# Fitting a helical minibinder to a phage associated protein

A tyrosine on one of the target's strands marks the middle of this site, with a short stretch of phenylalanine-bearing helix to one side and isoleucines, a valine and a glutamate to the other. The target is a bacterial phage associated protein, possibly a single domain of it, and the binder is a 90-residue miniprotein. Every structure and outcome here is a computational prediction, with no laboratory measurement behind it.

Target sequence: MKYWLVGASWGGQGHQDQFFVENGYWVLEWESSQQPDQFAKGEKIQVGDRIAIKRMKGQGSSEIKILHIGIVKGVISETNKIICVVDWIVKNLDRNVESRGCFKSIHDPYDKDEWIEKIFCL

Starting binder: SEREKQNKKFLKFFMKFFKSIFEKYKKNKSEETAKKLLLIVDLLIKQAKAMGNKKLAKKLKKFKKMVKKGDVKEMKKIFKEVIKEVKKAI

In silico complex, binder last:
Amino acid sequence: MKYWLVGASWGGQGHQDQFFVENGYWVLEWESSQQPDQFAKGEKIQVGDRIAIKRMKGQGSSEIKILHIGIVKGVISETNKIICVVDWIVKNLDRNVESRGCFKSIHDPYDKDEWIEKIFCL
Amino acid sequence: SEREKQNKKFLKFFMKFFKSIFEKYKKNKSEETAKKLLLIVDLLIKQAKAMGNKKLAKKLKKFKKMVKKGDVKEMKKIFKEVIKEVKKAI
Repeated sequence: MKYWLVGASWGGQGHQDQFFVENGYWVLEWESSQQPDQFAKGEKIQVGDRIAIKRMKGQGSSEIKILHIGIVKGVISETNKIICVVDWIVKNLDRNVESRGCFKSIHDPYDKDEWIEKIFCL
Repeated sequence: SEREKQNKKFLKFFMKFFKSIFEKYKKNKSEETAKKLLLIVDLLIKQAKAMGNKKLAKKLKKFKKMVKKGDVKEMKKIFKEVIKEVKKAI
């Protein structure tokens, strides 16, 4: 089981997170041609993984805000796009954690550690 | 309304997946493509319900049953009906 930190602020200010949590999914903003590295990371998401939507607090901030936590129930990677079906189990958090450079739409998955435990604490 | 605009946007988005996956399923009825097809159909059913479109949701549920039966002839028939309903909704 892996832990994923993802963004949902399309174009920086187009916040999709409320719509995503209302409807039970997350969609990667980037197609494979736009951000191939991020797309390749999204292809590695598996059913049973944990996913958290984070939001930047501003350029150069030492913190990010954790908004929603979910369990991946399905993954579709087609037509240069990625959709995760998500059971959003904790919504509308105001949890600040160290940023650790997590400013992209998707990052490499994490194993459980103290920082991940702070993020995904129920 | 902004919610209605987002609903239409994601209905269009999921329909692209549905069309692509169904074309692959028709060419190769693998277990993998059937699983993807069922997953995208479930997303579409949820989207149709969120839009209050009971007719579209009902047709998609029927399509889902036909995927489980492997009845491609009936799936093709229902697929055309789904396309027609989606055009009305967007």

The binder's first helix lays Phe10, Phe13, Phe14 and Phe17 across the site, while its second reaches the target's Tyr25, Ile76 and Val85. Each variant is built on the best design so far, the reference, and compared with it. Mutations are always in the binder.

## R3Y/I21E

The binder's Arg3 forms a salt bridge with the target's Glu22, and Ile21 rests against target Glu78. Once both are replaced, binding is expected to stay about level with the reference. Tyr3 packs on target Phe19, while Glu21 touches Ile76 but brings its negative charge near Glu78. Gains and losses may cancel, and the starting design remains the reference.

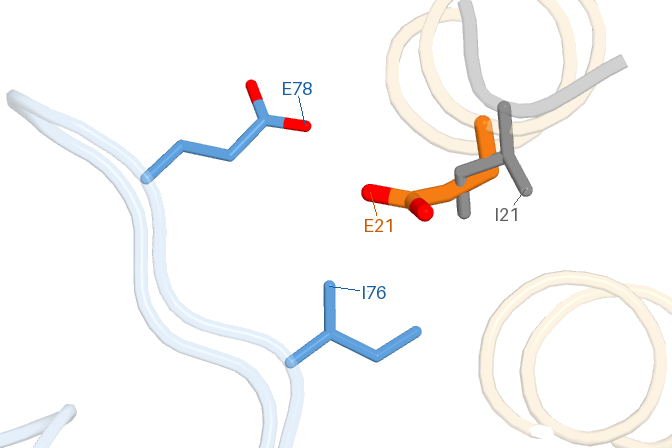
I21E beside target Ile76 and Glu78, with the old side chain gray, the new one orange and target residues blue. Throughout, dashed lines are the polar contacts of just the one model drawn; the text follows the consensus of the predictions, so the two can differ.

## Q6M/N7Y

In helix 1, Gln6 and Asn7 both lie against the target's Phe19, and Gln6 also hydrogen-bonds to its Gln16. In this variant, predicted recognition of the target improves. Met6 and Tyr7 both pack on Phe19, and Tyr7 adds packing and a hydrogen bond with target Asn23. Less polar side chains probably cover the phenyl ring better. The pair is carried forward as the new reference.

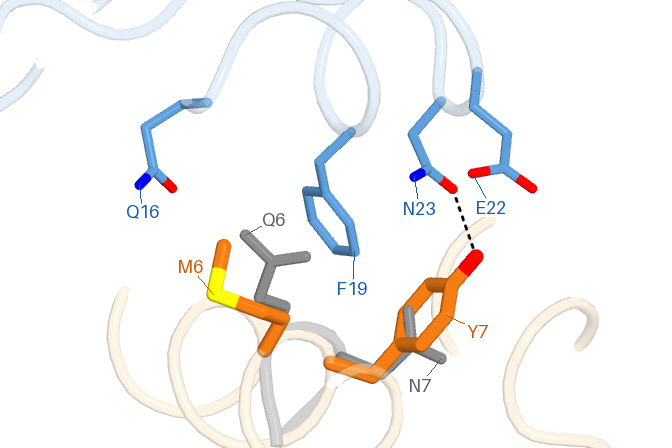
Q6M/N7Y with target Gln16, Phe19, Glu22 and Asn23.

## F14M/I40L

The binder's Phe14 sits on target Tyr25 and Ile83, and Ile40, in helix 2, on Ile76. With these mutations, modelled binding is greatly diminished. Met14 and Leu40 keep the same partners, so those contacts do not explain the drop. A flexible chain may fill the space less well than a ring.

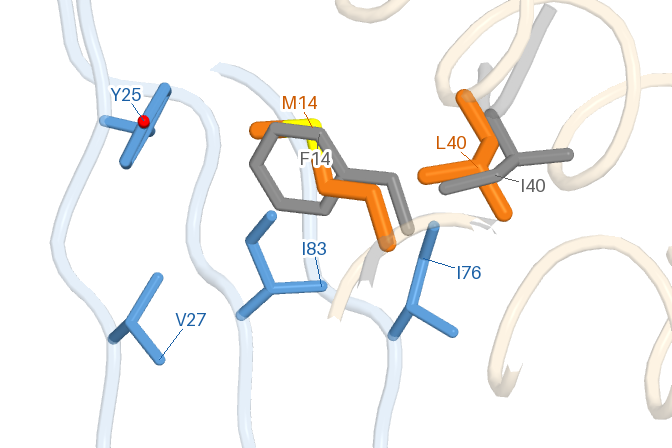
F14M/I40L with target Tyr25, Val27, Ile76 and Ile83.

## Y7R/F14W

Here the binder gives up Tyr7, which meets target Phe19 and Asn23, and Phe14, on Tyr25 and Ile83. Binding is expected to fall far below the reference. Arg7 finds no stable partner. Trp14 reaches target Ile76 as well, but binder Phe10 loses the target's Trp10 and Phe20, suggesting that the larger ring disturbs the seating of the helix.

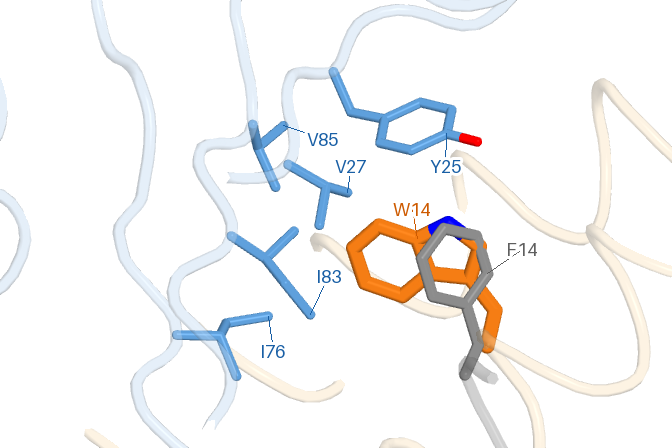
F14W with target Tyr25, Val27, Ile76, Ile83 and Val85.

## K36E/A50L

In helix 2, Lys36 pairs with the target's Glu78, and Ala50 grazes its Asn23. Predicted recognition is poorer in this variant. Glu36 only brushes target Ile76, Leu50 gains no real contact, and binder Tyr7 stops packing on Asn23. An acid near Glu78 or crowding near Asn23 could be responsible.

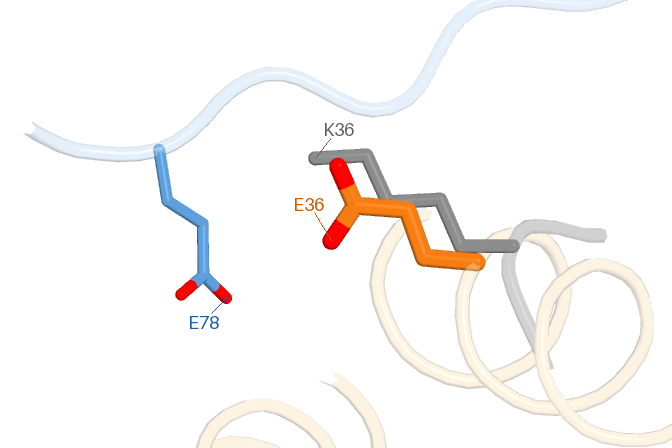
K36E with target Glu78.

## K36Q/D42N

Lys36, the partner of target Glu78, now becomes neutral, as does Asp42, which has no lasting target contact. Modelled binding is essentially preserved. Gln36 merely skims target Ile76 and Asn42 stays out of contact. The Lys36 salt bridge thus seems dispensable, though a new one between binder Lys16 and target Glu29 may compensate. The reference stays Q6M/N7Y.

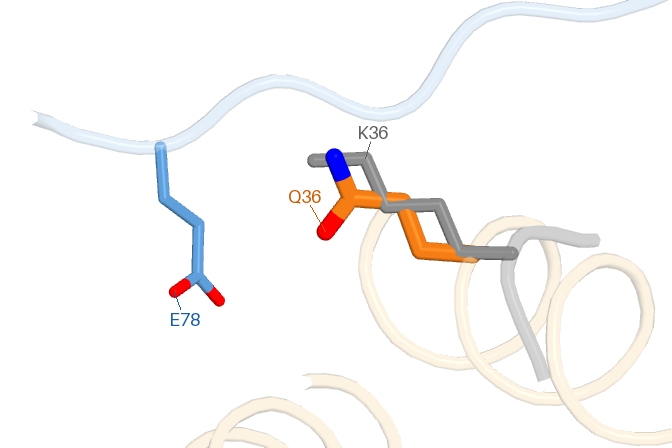
K36Q with target Glu78.

## F10A/A50I

The binder's Phe10 spans target Trp10, Phe19, Phe20, Tyr25 and Val27, whereas Ala50 hardly reaches Asn23. With both changed, binding is expected to decrease. Ile50 packs on target Glu22 and Asn23, but Ala10 makes only glancing contact with Tyr25. A methyl group probably leaves this hydrophobic patch underfilled.

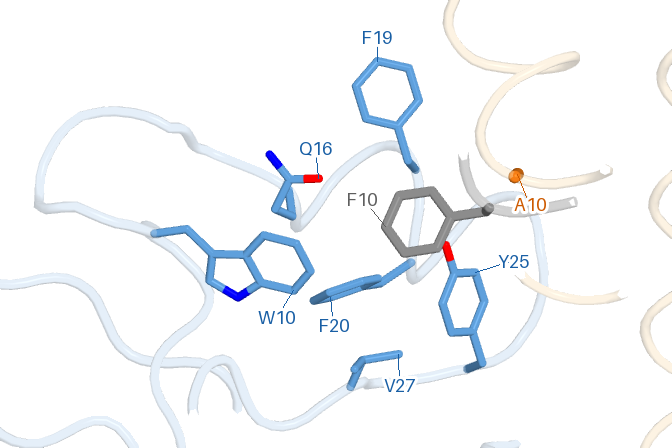
F10A with target Trp10, Gln16, Phe19, Phe20, Tyr25 and Val27.

## F10M/K46Q

Phe10 leaves that same aromatic patch, and Lys46, at the fringe of target Asn23, changes with it. Predicted recognition improves over the reference. Met10 packs on target Phe19, Tyr25 and Val27, while binder Met6 and Lys9 take up target Trp10. Gln46 hydrogen-bonds to the Asn23 backbone. A pliable hydrophobe and a well-placed amide may both help. The two are kept, making Q6M/N7Y/F10M/K46Q the reference.

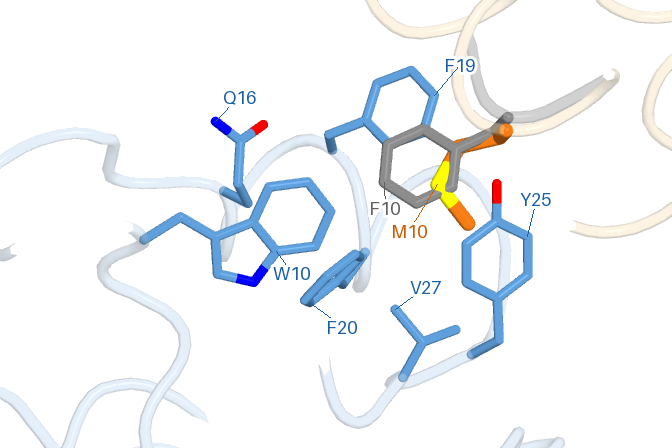
F10M with target Trp10, Gln16, Phe19, Phe20, Tyr25 and Val27.

## F13W/I40Y

The binder's Phe13 covers target Val27, Lys81 and Ile83, and Ile40 touches Ile76. With larger rings at both positions, modelled binding drops sharply. Trp13 trades Ile83 for target Glu29, and Tyr40 adds a hydrogen bond to Glu78. However, binder Met6, Lys9 and Met10 each lose a contact, as though the bulk shifts helix 1.

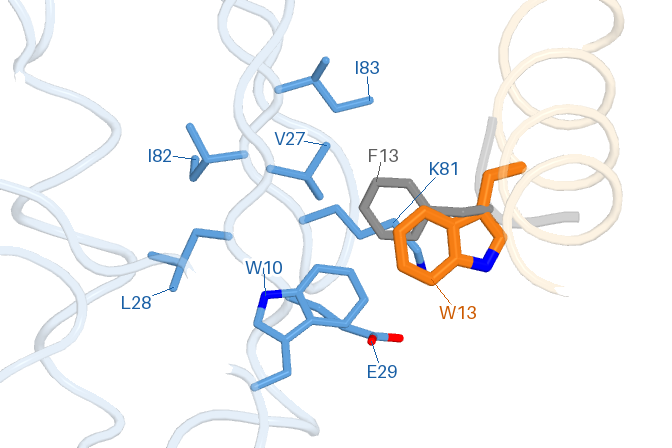
F13W with target Trp10, Val27, Glu29, Lys81 and Ile83.

## F13V/F14M

These adjacent binder rings share target Ile83, with Phe13 also on Val27 and Lys81, and Phe14 on Tyr25. Once both are replaced, binding is expected to weaken. Val13 touches only target Glu29, while Met14 keeps its partners. Thinner cover over the hydrophobic strands is a plausible cause.

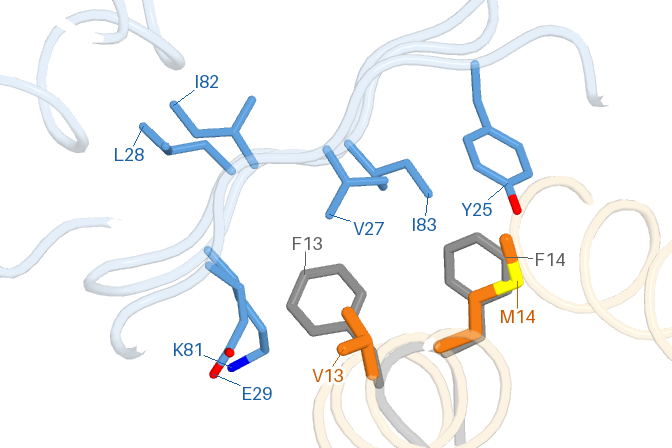
F13V/F14M with target Tyr25, Val27, Glu29, Lys81 and Ile83.

## K9R/Q47L

The binder's Lys9 lies along target Trp10, and Gln47 hydrogen-bonds to Tyr25. Predicted recognition is poorer than in the reference. Arg9 keeps Trp10 and forms salt bridges with target Glu29 and Glu31, but Leu47 makes no persistent contact. Exposed ion pairs often contribute little, and these may not repay the lost bond to Tyr25.

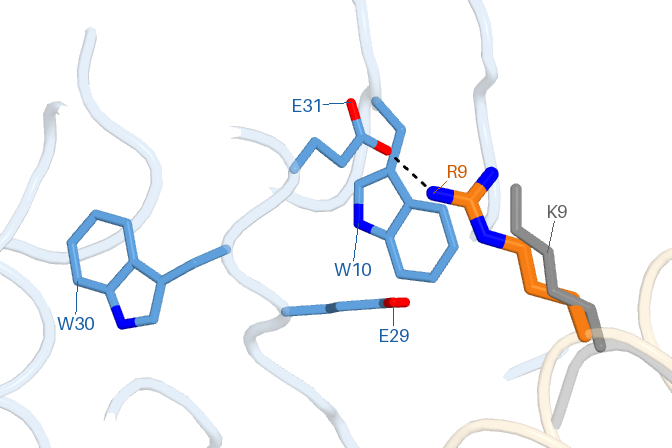
K9R with target Trp10, Glu29, Trp30 and Glu31.

## F14V/F17E

Phe14, on target Tyr25 and Ile83, changes together with Phe17, which lies among Ile76, Glu78, Lys81 and Ile83. Modelled binding is severely diminished. Val14 scarcely reaches Ile83. Glu17 hydrogen-bonds to target Thr79 and the Glu78 backbone, but polar bonds are probably poor compensation for the lost aromatic packing.

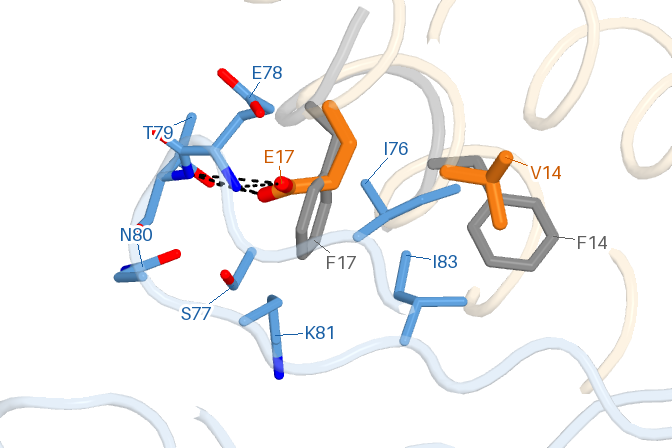
F14V/F17E with target Ile76, Glu78, Thr79, Lys81 and Ile83.

## K9R/L43F

The binder's Lys9 rests on target Trp10, and Leu43, in helix 2, on Ile83 and Val85. Binding of this variant is expected to decrease steeply. Arg9 keeps Trp10, this time without salt bridges. Phe43 adds target Tyr25 and Ile76, but binder Ile40 loses Ile76, so the ring may be crowding its neighbors.

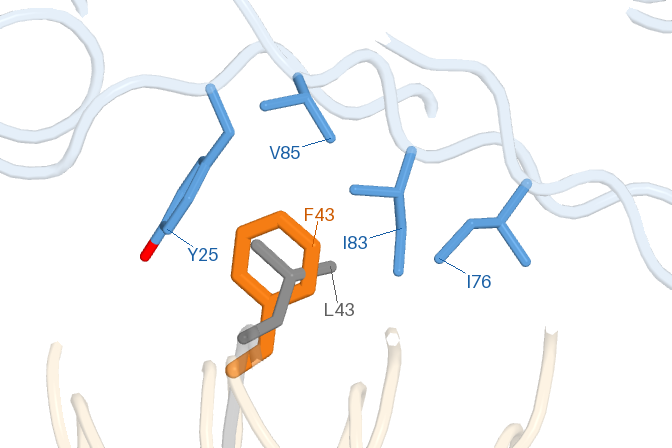
L43F with target Tyr25, Ile76, Ile83 and Val85.

## F13T/I21N

Phe13, over target Val27, Lys81 and Ile83, and Ile21, against Glu78, both become small and polar. Predicted recognition roughly equals that of the reference. Thr13 hydrogen-bonds to target Glu29 and Asn21 to Glu78, while binder Phe14 picks up Val27. These gains apparently offset the missing ring. The reference is unchanged.

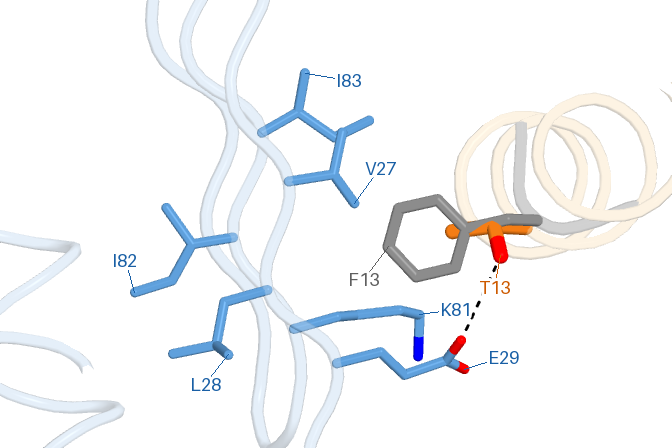
F13T with target Val27, Glu29, Lys81 and Ile83.

## F13H/K24R

Phe13 is again lifted from target Val27, Lys81 and Ile83, and Lys24, which pairs with Glu78, changes too. Modelled binding is diminished. Arg24 keeps the salt bridge, but His13 retains only Lys81. It seems to give up hydrophobic packing without gaining the hydrogen bond that threonine finds.

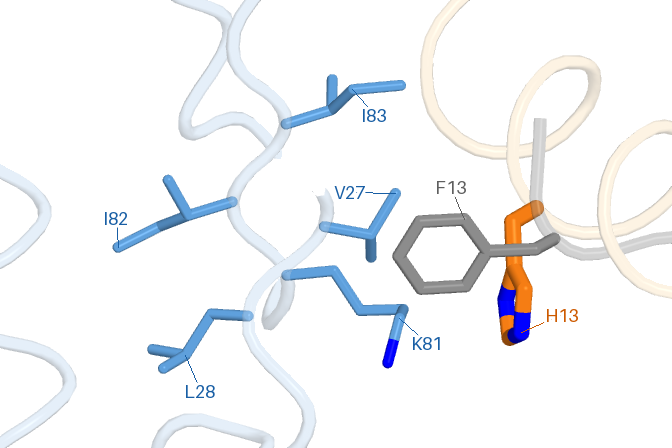
F13H with target Val27, Lys81 and Ile83.

## M6E/F14L

The binder's Met6 packs on target Trp10, Gln16 and Phe19, and Phe14 on Tyr25 and Ile83. Replacing both is expected to reduce binding greatly. Glu6 only grazes Gln16 and Phe19, and Leu14 only grazes Ile83. A carboxylate suits the aromatic patch poorly, and leucine apparently falls short of Tyr25.

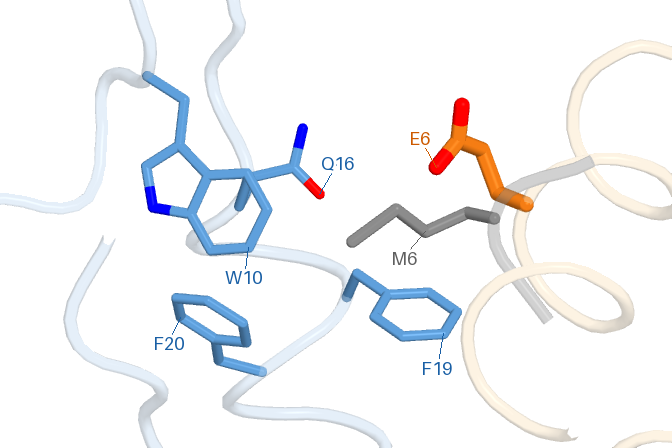
M6E with target Trp10, Gln16, Phe19 and Phe20.

## F17R/I21Y

The binder's Phe17 contacts target Ile76, Glu78, Lys81 and Ile83, and Ile21 also meets Glu78. Predicted recognition is poorer in this variant. Arg17 forms a salt bridge with Glu78 but sits close to the positive Lys81. Tyr21 packs on Ile76 and hydrogen-bonds to Glu78, while binder Lys24 loses its own bridge there. The new polar contacts may largely displace an existing one.

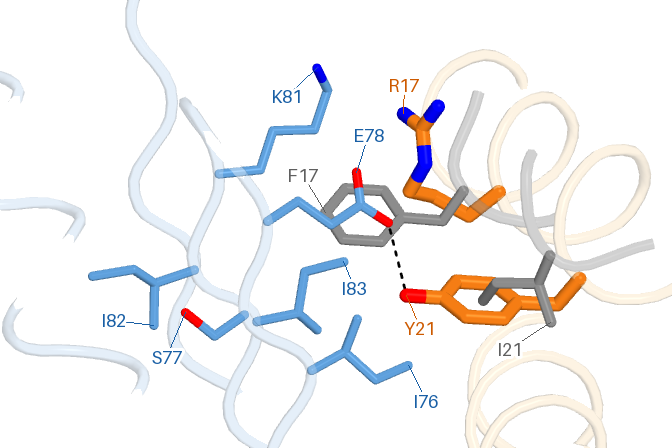
F17R/I21Y with target Ile76, Glu78, Lys81 and Ile83.

## Y7H/F17L

The binder's Tyr7 packs on target Phe19 and Asn23, and Phe17 on Ile76, Glu78, Lys81 and Ile83. With both made smaller, modelled binding declines. His7 keeps Phe19 but loses Asn23, and Leu17 keeps all of phenylalanine's partners. Either shorter reach at position 7 or looser packing at 17 could account for it.

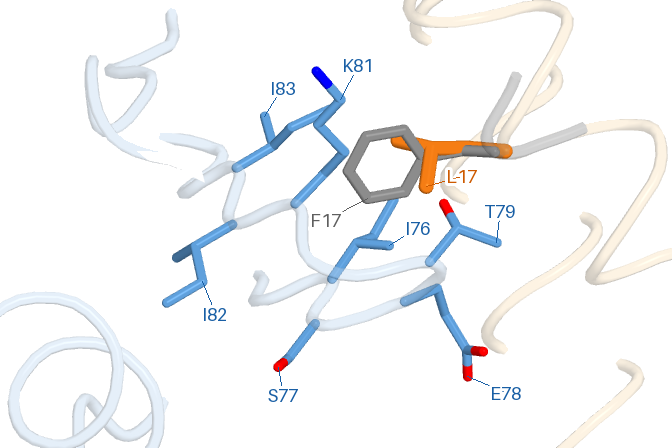
F17L with target Ile76, Glu78, Lys81 and Ile83.

## The resulting design

The best design overall is Q6M/N7Y/F10M/K46Q. It is predicted to bind far better than the starting design, and its interface is modelled with confidence.

Final binder: SEREKMYKKMLKFFMKFFKSIFEKYKKNKSEETAKKLLLIVDLLIQQAKAMGNKKLAKKLKKFKKMVKKGDVKEMKKIFKEVIKEVKKAI

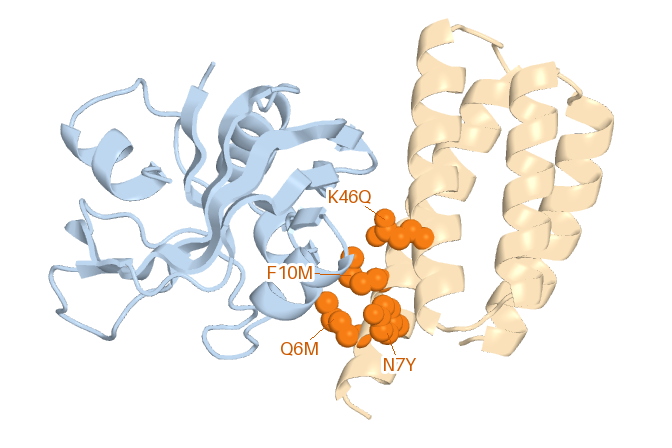
The final complex, with the target pale blue, the binder pale orange and the side chains that differ from the start as orange spheres.

## What this target wants

The predictions favor a continuous hydrophobic face on the binder's first helix. Met6, Tyr7 and Met10 cover the target's Trp10, Phe19, Tyr25 and Val27, while Phe14 and Phe17 continue over Tyr25, Ile76 and Ile83. Every variant replacing either of those phenylalanines fares worse, although each also carries another mutation. Position 13 is more flexible, accepting phenylalanine or, alongside Asn21, a threonine that bonds to target Glu29.

On the second helix, the models favor aliphatic Leu39, Ile40 and Leu43 against the target's strands, with Gln46 and Gln47 hydrogen-bonding to the Asn23 backbone and Tyr25. Binder Arg3 and Lys24 pair with target Glu22 and Glu78 at the ends of the site, though rim positions 3, 21 and 36 tolerate some change.

The predictions argue against larger rings at binder positions 13, 14, 40 and 43, charges at 6, 7 and 17, alanine at 10 and bulkier side chains at 50. Since mutations come in pairs, each of these warnings is an inference. Overall, the models favor snug hydrophobic packing in the middle of the site over extra salt bridges or hydrogen bonds gained at its expense.